Biochemist: The target is orotate phosphoribosyltransferase from the Bacteroidota/Chlorobiota group, possibly just one domain of it.

Target sequence: MKIEGKSAIIDKSAEDVYQFLSNFNHYEQLMPEQITNWNSDEKSCSFTIQGMASIQLAFGNNEPYKKVELLPVGKAPFSFSLHANLTEMGTSTKVTVYLDADLNPMLAMMAKRPMENLVNVMAENLKKALD

Starting minibinder: DEEAEELMYVLAVVFELAEMIQEEGGDEVEDYEELYERRRRRIPRRYRRIPRRARRRIRRLIRRYRRRQ

In silico complex, binder last:
Amino acid sequence: MKIEGKSAIIDKSAEDVYQFLSNFNHYEQLMPEQITNWNSDEKSCSFTIQGMASIQLAFGNNEPYKKVELLPVGKAPFSFSLHANLTEMGTSTKVTVYLDADLNPMLAMMAKRPMENLVNVMAENLKKALD
Amino acid sequence: DEEAEELMYVLAVVFELAEMIQEEGGDEVEDYEELYERRRRRIPRRYRRIPRRARRRIRRLIRRYRRRQ
Repeated sequence: MKIEGKSAIIDKSAEDVYQFLSNFNHYEQLMPEQITNWNSDEKSCSFTIQGMASIQLAFGNNEPYKKVELLPVGKAPFSFSLHANLTEMGTSTKVTVYLDADLNPMLAMMAKRPMENLVNVMAENLKKALD
Repeated sequence: DEEAEELMYVLAVVFELAEMIQEEGGDEVEDYEELYERRRRRIPRRYRRIPRRARRRIRRLIRRYRRRQ
């Protein structure tokens, strides 16, 4: 399944947005408030959702100034990837956050609205952090 | 904000149900309501105030899925 969030326009260059997103220490402020037990360094993070599901992420195939890719590391119950696409628009940058997940049809139905909320919140919080 | 908490709780349940399916060999699930009820017994006490609304959403989705089968 593919979940694309609403785009955000950030009054920063794509280079500035990319540099911010290239360090996991900057991600805690981007997450929904229900994320707990956050721990990170520049290259990875770990956290739990509502104190239940534990997740670890690292960067995948990033494209400087264009795309950041977050992949699960360690034991994951299903395959997924989180992405931020950056498009430079003069002096501003358009950012779209989206999520790809390999879930069976029932779990995909359950996950749709929660994952939409996640990618929208991340884009909104990124705008707040950089504007 | 009740909605945001509900949605994040449901997301946590998705991860937990996916883990349960993986632990049981990844076979097709015949009864999602039974799977969900087994998962519910693992919920930490501090999160029980939200489960009613999230439970209704989850059961509604299970019923909708069953009708599409």

Structural biologist: All the structures and binding effects discussed here are computed predictions, not measurements.

Biochemist: What happens with L11→V/I62→P in the binder?

Structural biologist: L11, in the first helix, sits against target I49, P114 and M115, and I62, in the fourth, against target M106. Predicted binding is greatly reduced. No reliable bound arrangement emerges, so new contacts cannot be described. Valine may underfill a hydrophobic site and proline may disrupt its helix, but their effects are not separated.

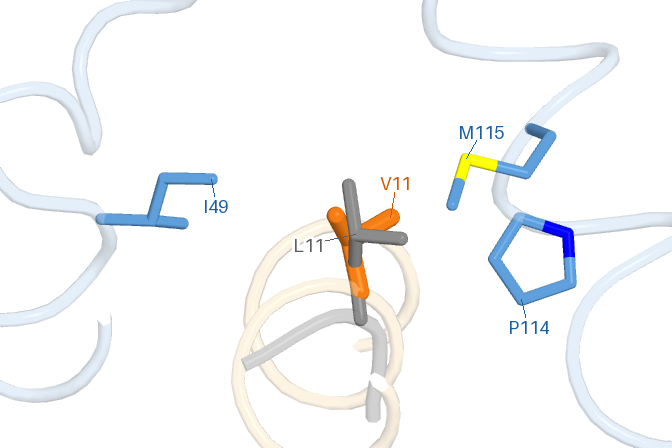
L11→V beside target I49, P114 and M115, with the old side chain gray, the new one orange and target residues blue. The close-ups each come from a single predicted structure, whose polar contacts are dashed; a bond that most other predictions lack is treated as absent in the text.

Biochemist: Back on the parent sequence, what about A18→T/L61→F?

Structural biologist: A18 rests on target P77 and F78, while L61, in the fourth helix, meets target M109 and M110. This design ranks far worse. Both replacements retain those partners and T18 adds target L107, but binder V13 and L17 lose target M110. Extra bulk at either site may unsettle neighboring packing.

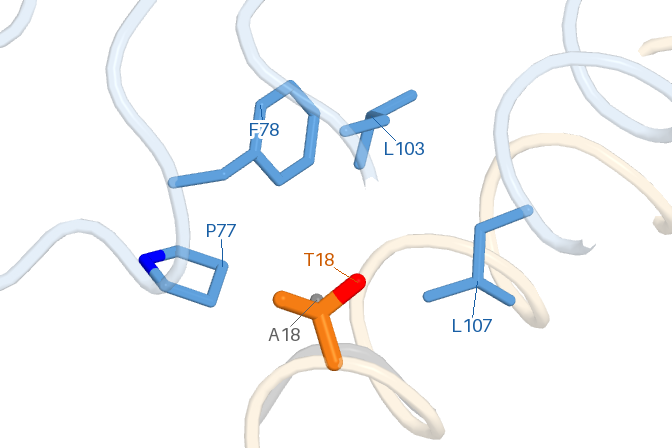
A18→T with target P77, F78, L103 and L107.

Biochemist: And L7→M/L61→M?

Structural biologist: L7, in the first helix, lies along target R113, P114 and N117; L61 spans the target's M109 and M110. Computed binding goes down. M7 keeps leucine's partners, but binder M61 and R64 both lose target M109. Flexible methionine may fit less snugly than leucine at either position.

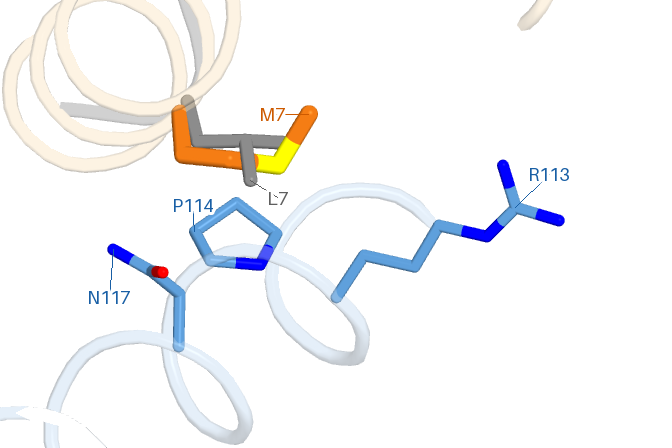
L7→M with target R113, P114 and N117.

Biochemist: What does the charge reversal E19→K do?

Structural biologist: E19 only grazes target P77. Predicted binding is essentially unchanged. Lysine makes equally marginal contact, suggesting that charge matters little here.

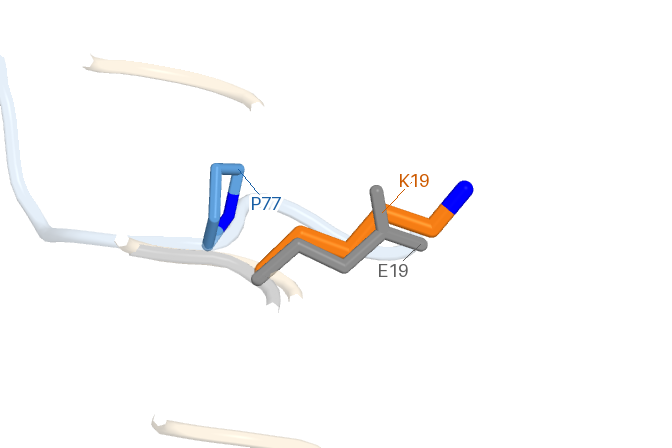
E19→K near target P77.

Biochemist: How about P44→L/R68→M?

Structural biologist: P44, in the third helix, has no persistent target partner, and R68, near the binder's end, just brushes target M109. The design ranks about level with the parent sequence, which stays. Neither new side chain engages the target further, and gains and losses elsewhere may cancel.

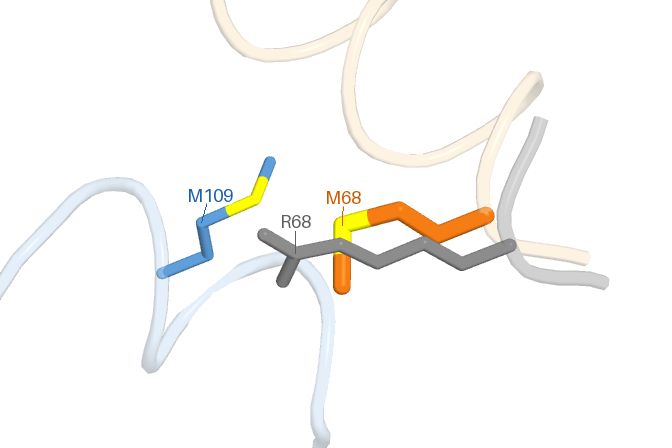
R68→M near target M109.

Biochemist: What comes of L7→V/Y32→T?

Structural biologist: L7 contacts target R113, P114 and N117. Y32, in the second helix, hydrogen-bonds to target N104 and leans on M106. This is expected to be a much weaker binder. V7 loses target R113, T32 loses the hydrogen bond, and binder V10 and V13 lose target M110. Both side chains may be too short for their partners.

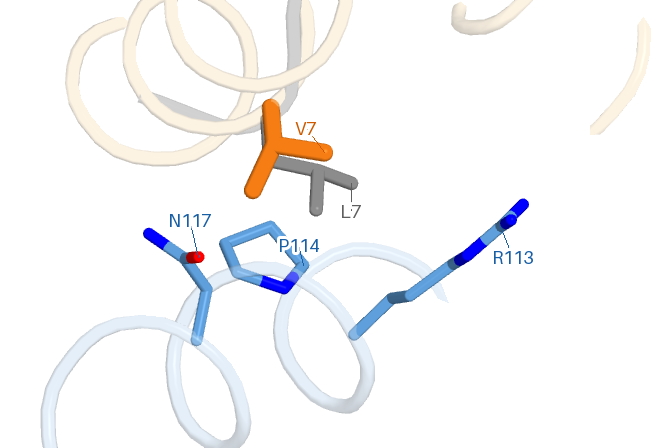
L7→V with target R113, P114 and N117.

Biochemist: And A12→G/Y65→R?

Structural biologist: A12, in the first helix, touches target I49 and M52; Y65, in the fourth, covers target P105, M106 and M109. The pair is predicted to diminish binding. G12 makes only faint contact, binder E16 gains target M52, and R65 loses target P105. Arginine may cover that nonpolar patch less well than a ring, though this design alone cannot assign blame.

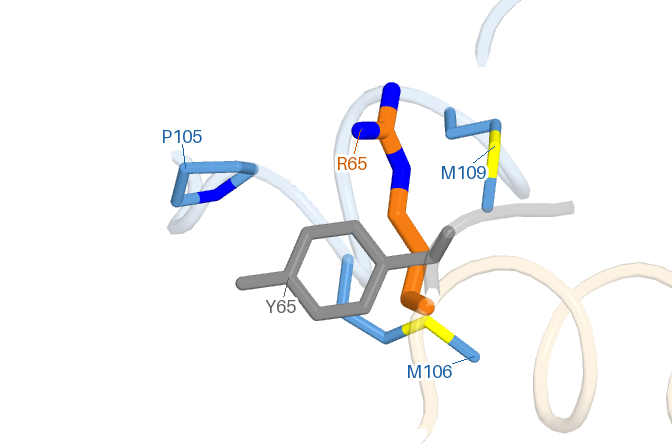
Y65→R with target P105, M106 and M109.

Biochemist: What about L11→F/I62→F?

Structural biologist: L11 nestles among target I49, P114 and M115, and I62 meets target M106. The design ranks worse. Both rings keep those contacts, and F11 also reaches target L118. The contacts offer little explanation, though rigid rings may fit less comfortably than the aliphatic originals.

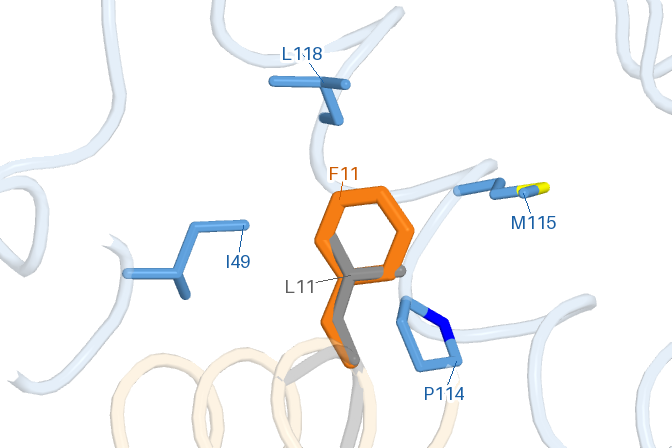
L11→F with target I49, P114, M115 and L118.

Biochemist: How does L61→K fare by itself?

Structural biologist: L61 lies against target M109 and M110. Predicted binding is reduced. Lysine still reaches both, and binder E19 gains a salt bridge to target K75, but binder V13 loses target M110 and binder Q22 loses its hydrogen bond to the target's A76 backbone. Leucine's compact, nonpolar shape probably suits these methionines better.

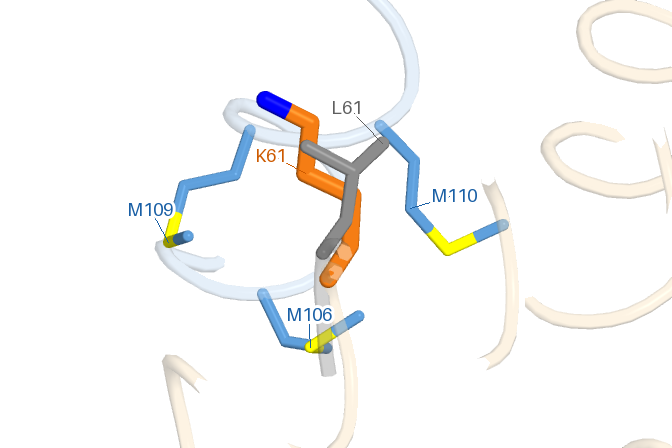
L61→K with target M106, M109 and M110.

Biochemist: And E5→S/L7→R?

Structural biologist: E5, early in the first helix, has a backbone hydrogen bond with target Q50, while L7 contacts target R113, P114 and N117. Computed binding falls. S5 retains that bond and adds another to target Q34. However, R7 loses target R113, and so does binder E3, which had formed a salt bridge with it. Repulsion between the arginines is a plausible cause, although it is not isolated.

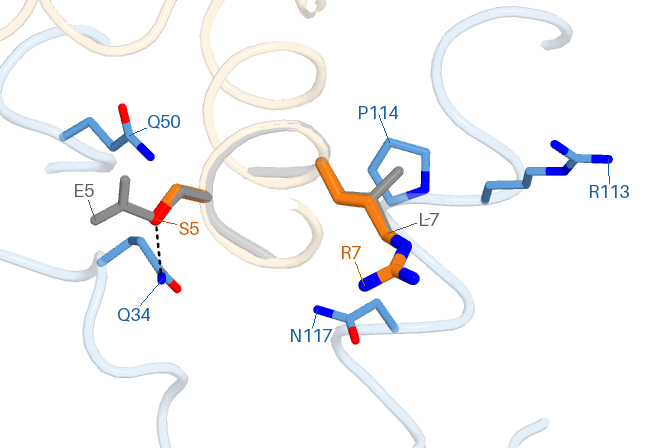
E5→S/L7→R with target Q34, Q50, R113, P114 and N117.

Biochemist: What does A12→G do alone?

Structural biologist: The alanine touches target I49 and M52. Predicted binding is improved, and this becomes the parent sequence. Glycine only skims target I49, M52 and A53, while binder E16 gains target M52 and binder M8 loses target I49. The helix may settle differently, but the contacts give no clear reason. The result does implicate Y65→R in the earlier paired loss.

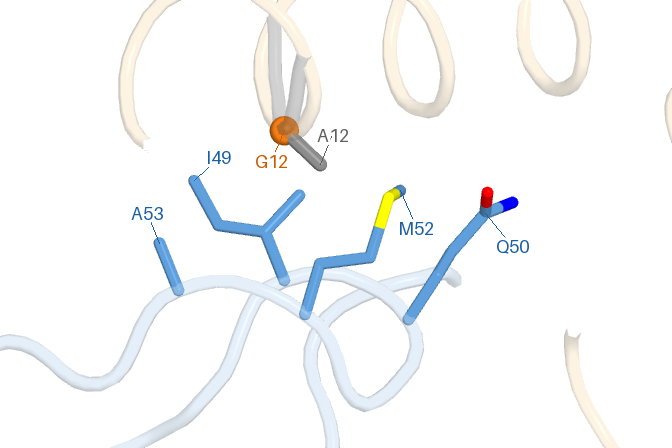
A12→G with target I49, Q50, M52 and A53.

Biochemist: On that background, what about R39→W/R55→K?

Structural biologist: Neither R39, in the second helix, nor R55, in the fourth, makes lasting target contact. The pair is predicted to boost binding and is carried forward. W39 reaches target M52 as binder I43 loses it, and binder E16 gains a hydrogen bond to the target's A53 backbone. K55 remains unengaged. An aromatic ring against methionine is a plausible benefit, though the lysine could also contribute.

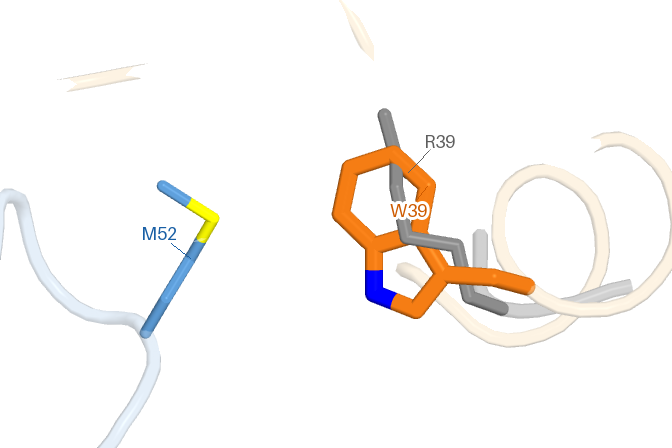
R39→W beside target M52.

Biochemist: And D1→Q/E19→A?

Structural biologist: D1, at the binder's tip, has no regular target partner, and E19 skims target P77. Computed binding holds about steady, so the parent sequence stays. Q1 hydrogen-bonds to target E33, while A19 remains peripheral. An exposed bond at a mobile terminus probably offers little over bonding to water.

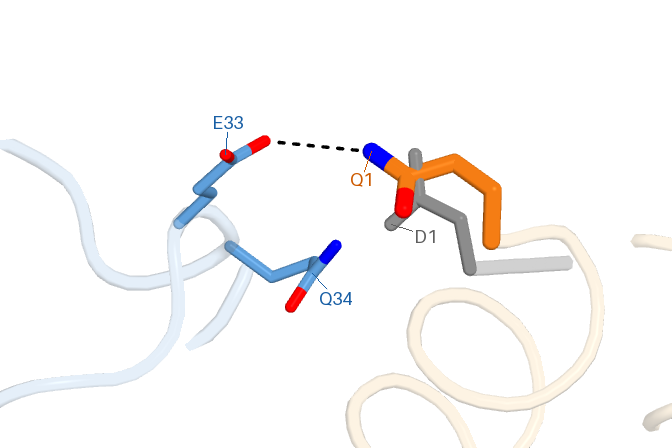
D1→Q with target E33 and Q34.

Biochemist: What happens with G12→F/Q22→Y?

Structural biologist: G12 lies lightly against target I49 and M52, and Q22, in the first helix, hydrogen-bonds to the target's A76 backbone. The design ranks about the same and is not kept. F12 contacts target I49, Q50, M52 and A53, but binder Y9 and E16 lose target M52, and Y22 has no lasting partner. New packing may merely offset lost interactions.

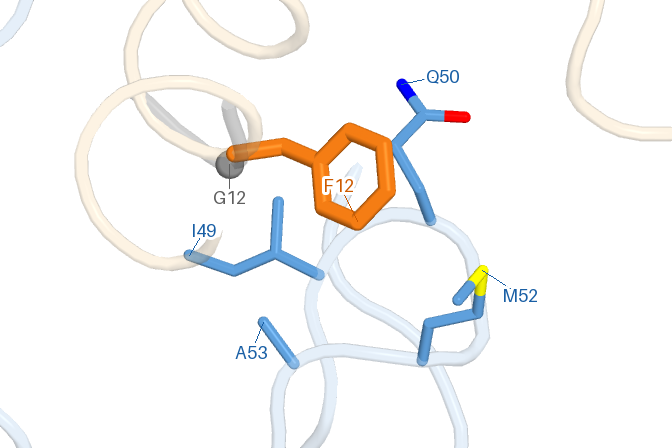
G12→F with target I49, Q50, M52 and A53.

Biochemist: How about L17→A/A18→S?

Structural biologist: In the first helix, L17 meets target L107 and M110, and A18 meets target P77 and F78. Computed binding goes down sharply. A17 loses M110 and scarcely reaches L107, while S18 keeps alanine's partners. Removing hydrophobic bulk and placing a hydroxyl against nonpolar rings could both be costly.

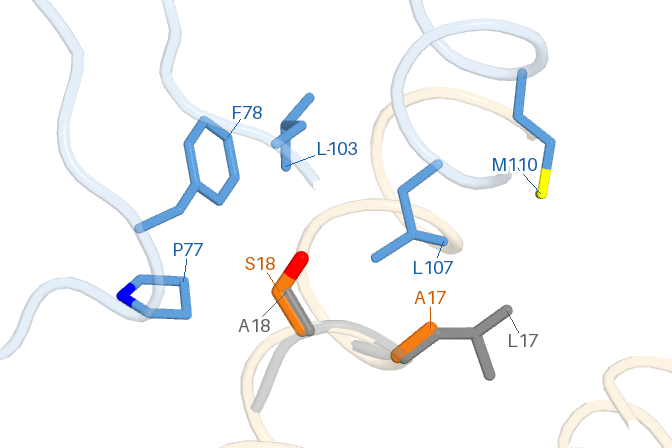
L17→A/A18→S with target P77, F78, L103, L107 and M110.

Biochemist: And Y36→L/I43→H?

Structural biologist: Y36, in the second helix, and I43, in the following loop, have no stable target contacts in the parent sequence. This is expected to be a stronger binder, and both replacements are kept. Neither new residue engages the target, but binder M8 gains target Q50 and binder Y32 gains target L107. The effect may be indirect, through how the binder's helices sit together.

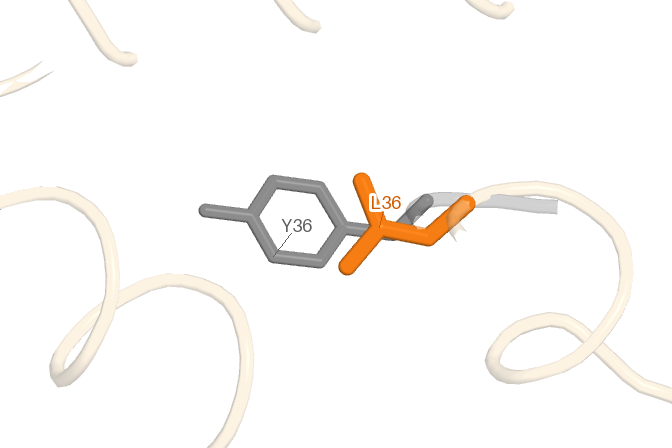
Y36→L, with no target residue close enough to be drawn.

Biochemist: What does G12→L do?

Structural biologist: G12 again just brushes target I49 and M52. Predicted binding is about unchanged, so glycine stays. L12 contacts target M52 and A53, and binder R49 gains M52, but binder E16 and W39 lose it. The position evidently has room for a larger residue, which seems only to exchange one set of contacts for another.

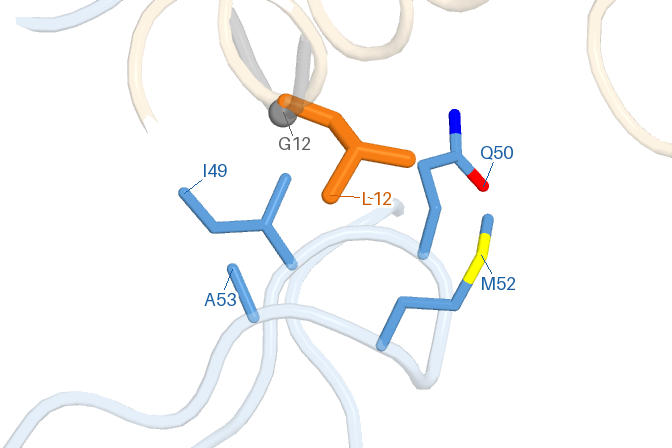
G12→L with target I49, Q50, M52 and A53.

Biochemist: Which design is best overall?

Structural biologist: The one carrying A12→G/Y36→L/R39→W/I43→H/R55→K. It ranks far better than the start, and its interface is predicted with confidence.

Final sequence: DEEAEELMYVLGVVFELAEMIQEEGGDEVEDYEELLERWRRRHPRRYRRIPRRAKRRIRRLIRRYRRRQ

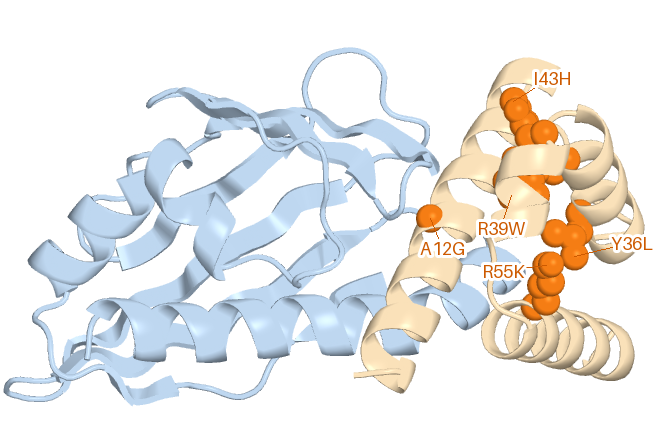
The final complex, with the target pale blue, the binder pale orange and side chains that differ from the start as orange spheres.

Biochemist: So what does this target want from a binder?

Structural biologist: The predictions favor a largely hydrophobic first helix. Binder L7 and L11 sit around target P114, V10, V14 and L17 meet target M110, and M8 lies by target P32 and Q34. Binder F15 supplies an aromatic ring among target I49, I55, F78 and F80, while small A18 fits against target P77 and F78. Alongside, binder Y32, I58, L61, I62 and Y65 cover the target's stretch from N104 to M110, with the best support for leucine at 61 and tyrosine at 65. Polar links border this core: binder E3 to target R113, Y32 to target N104, and E16 and Q22 to the target's backbone.

The gains come from the margins: glycine at binder position 12, where leucine does about as well, W39 beside target M52 together with K55, and the L36/H43 pair outside the interface. Binder position 19 appears tolerant.

The predictions disfavor positive charge at binder 61, 65 and probably 7, shorter side chains at 7, 11, 17 and 32, rings at 11, 61 and 62, hydroxyls at 18, and proline within the fourth helix. Most of those warnings rest on paired replacements, so the individual culprits remain uncertain.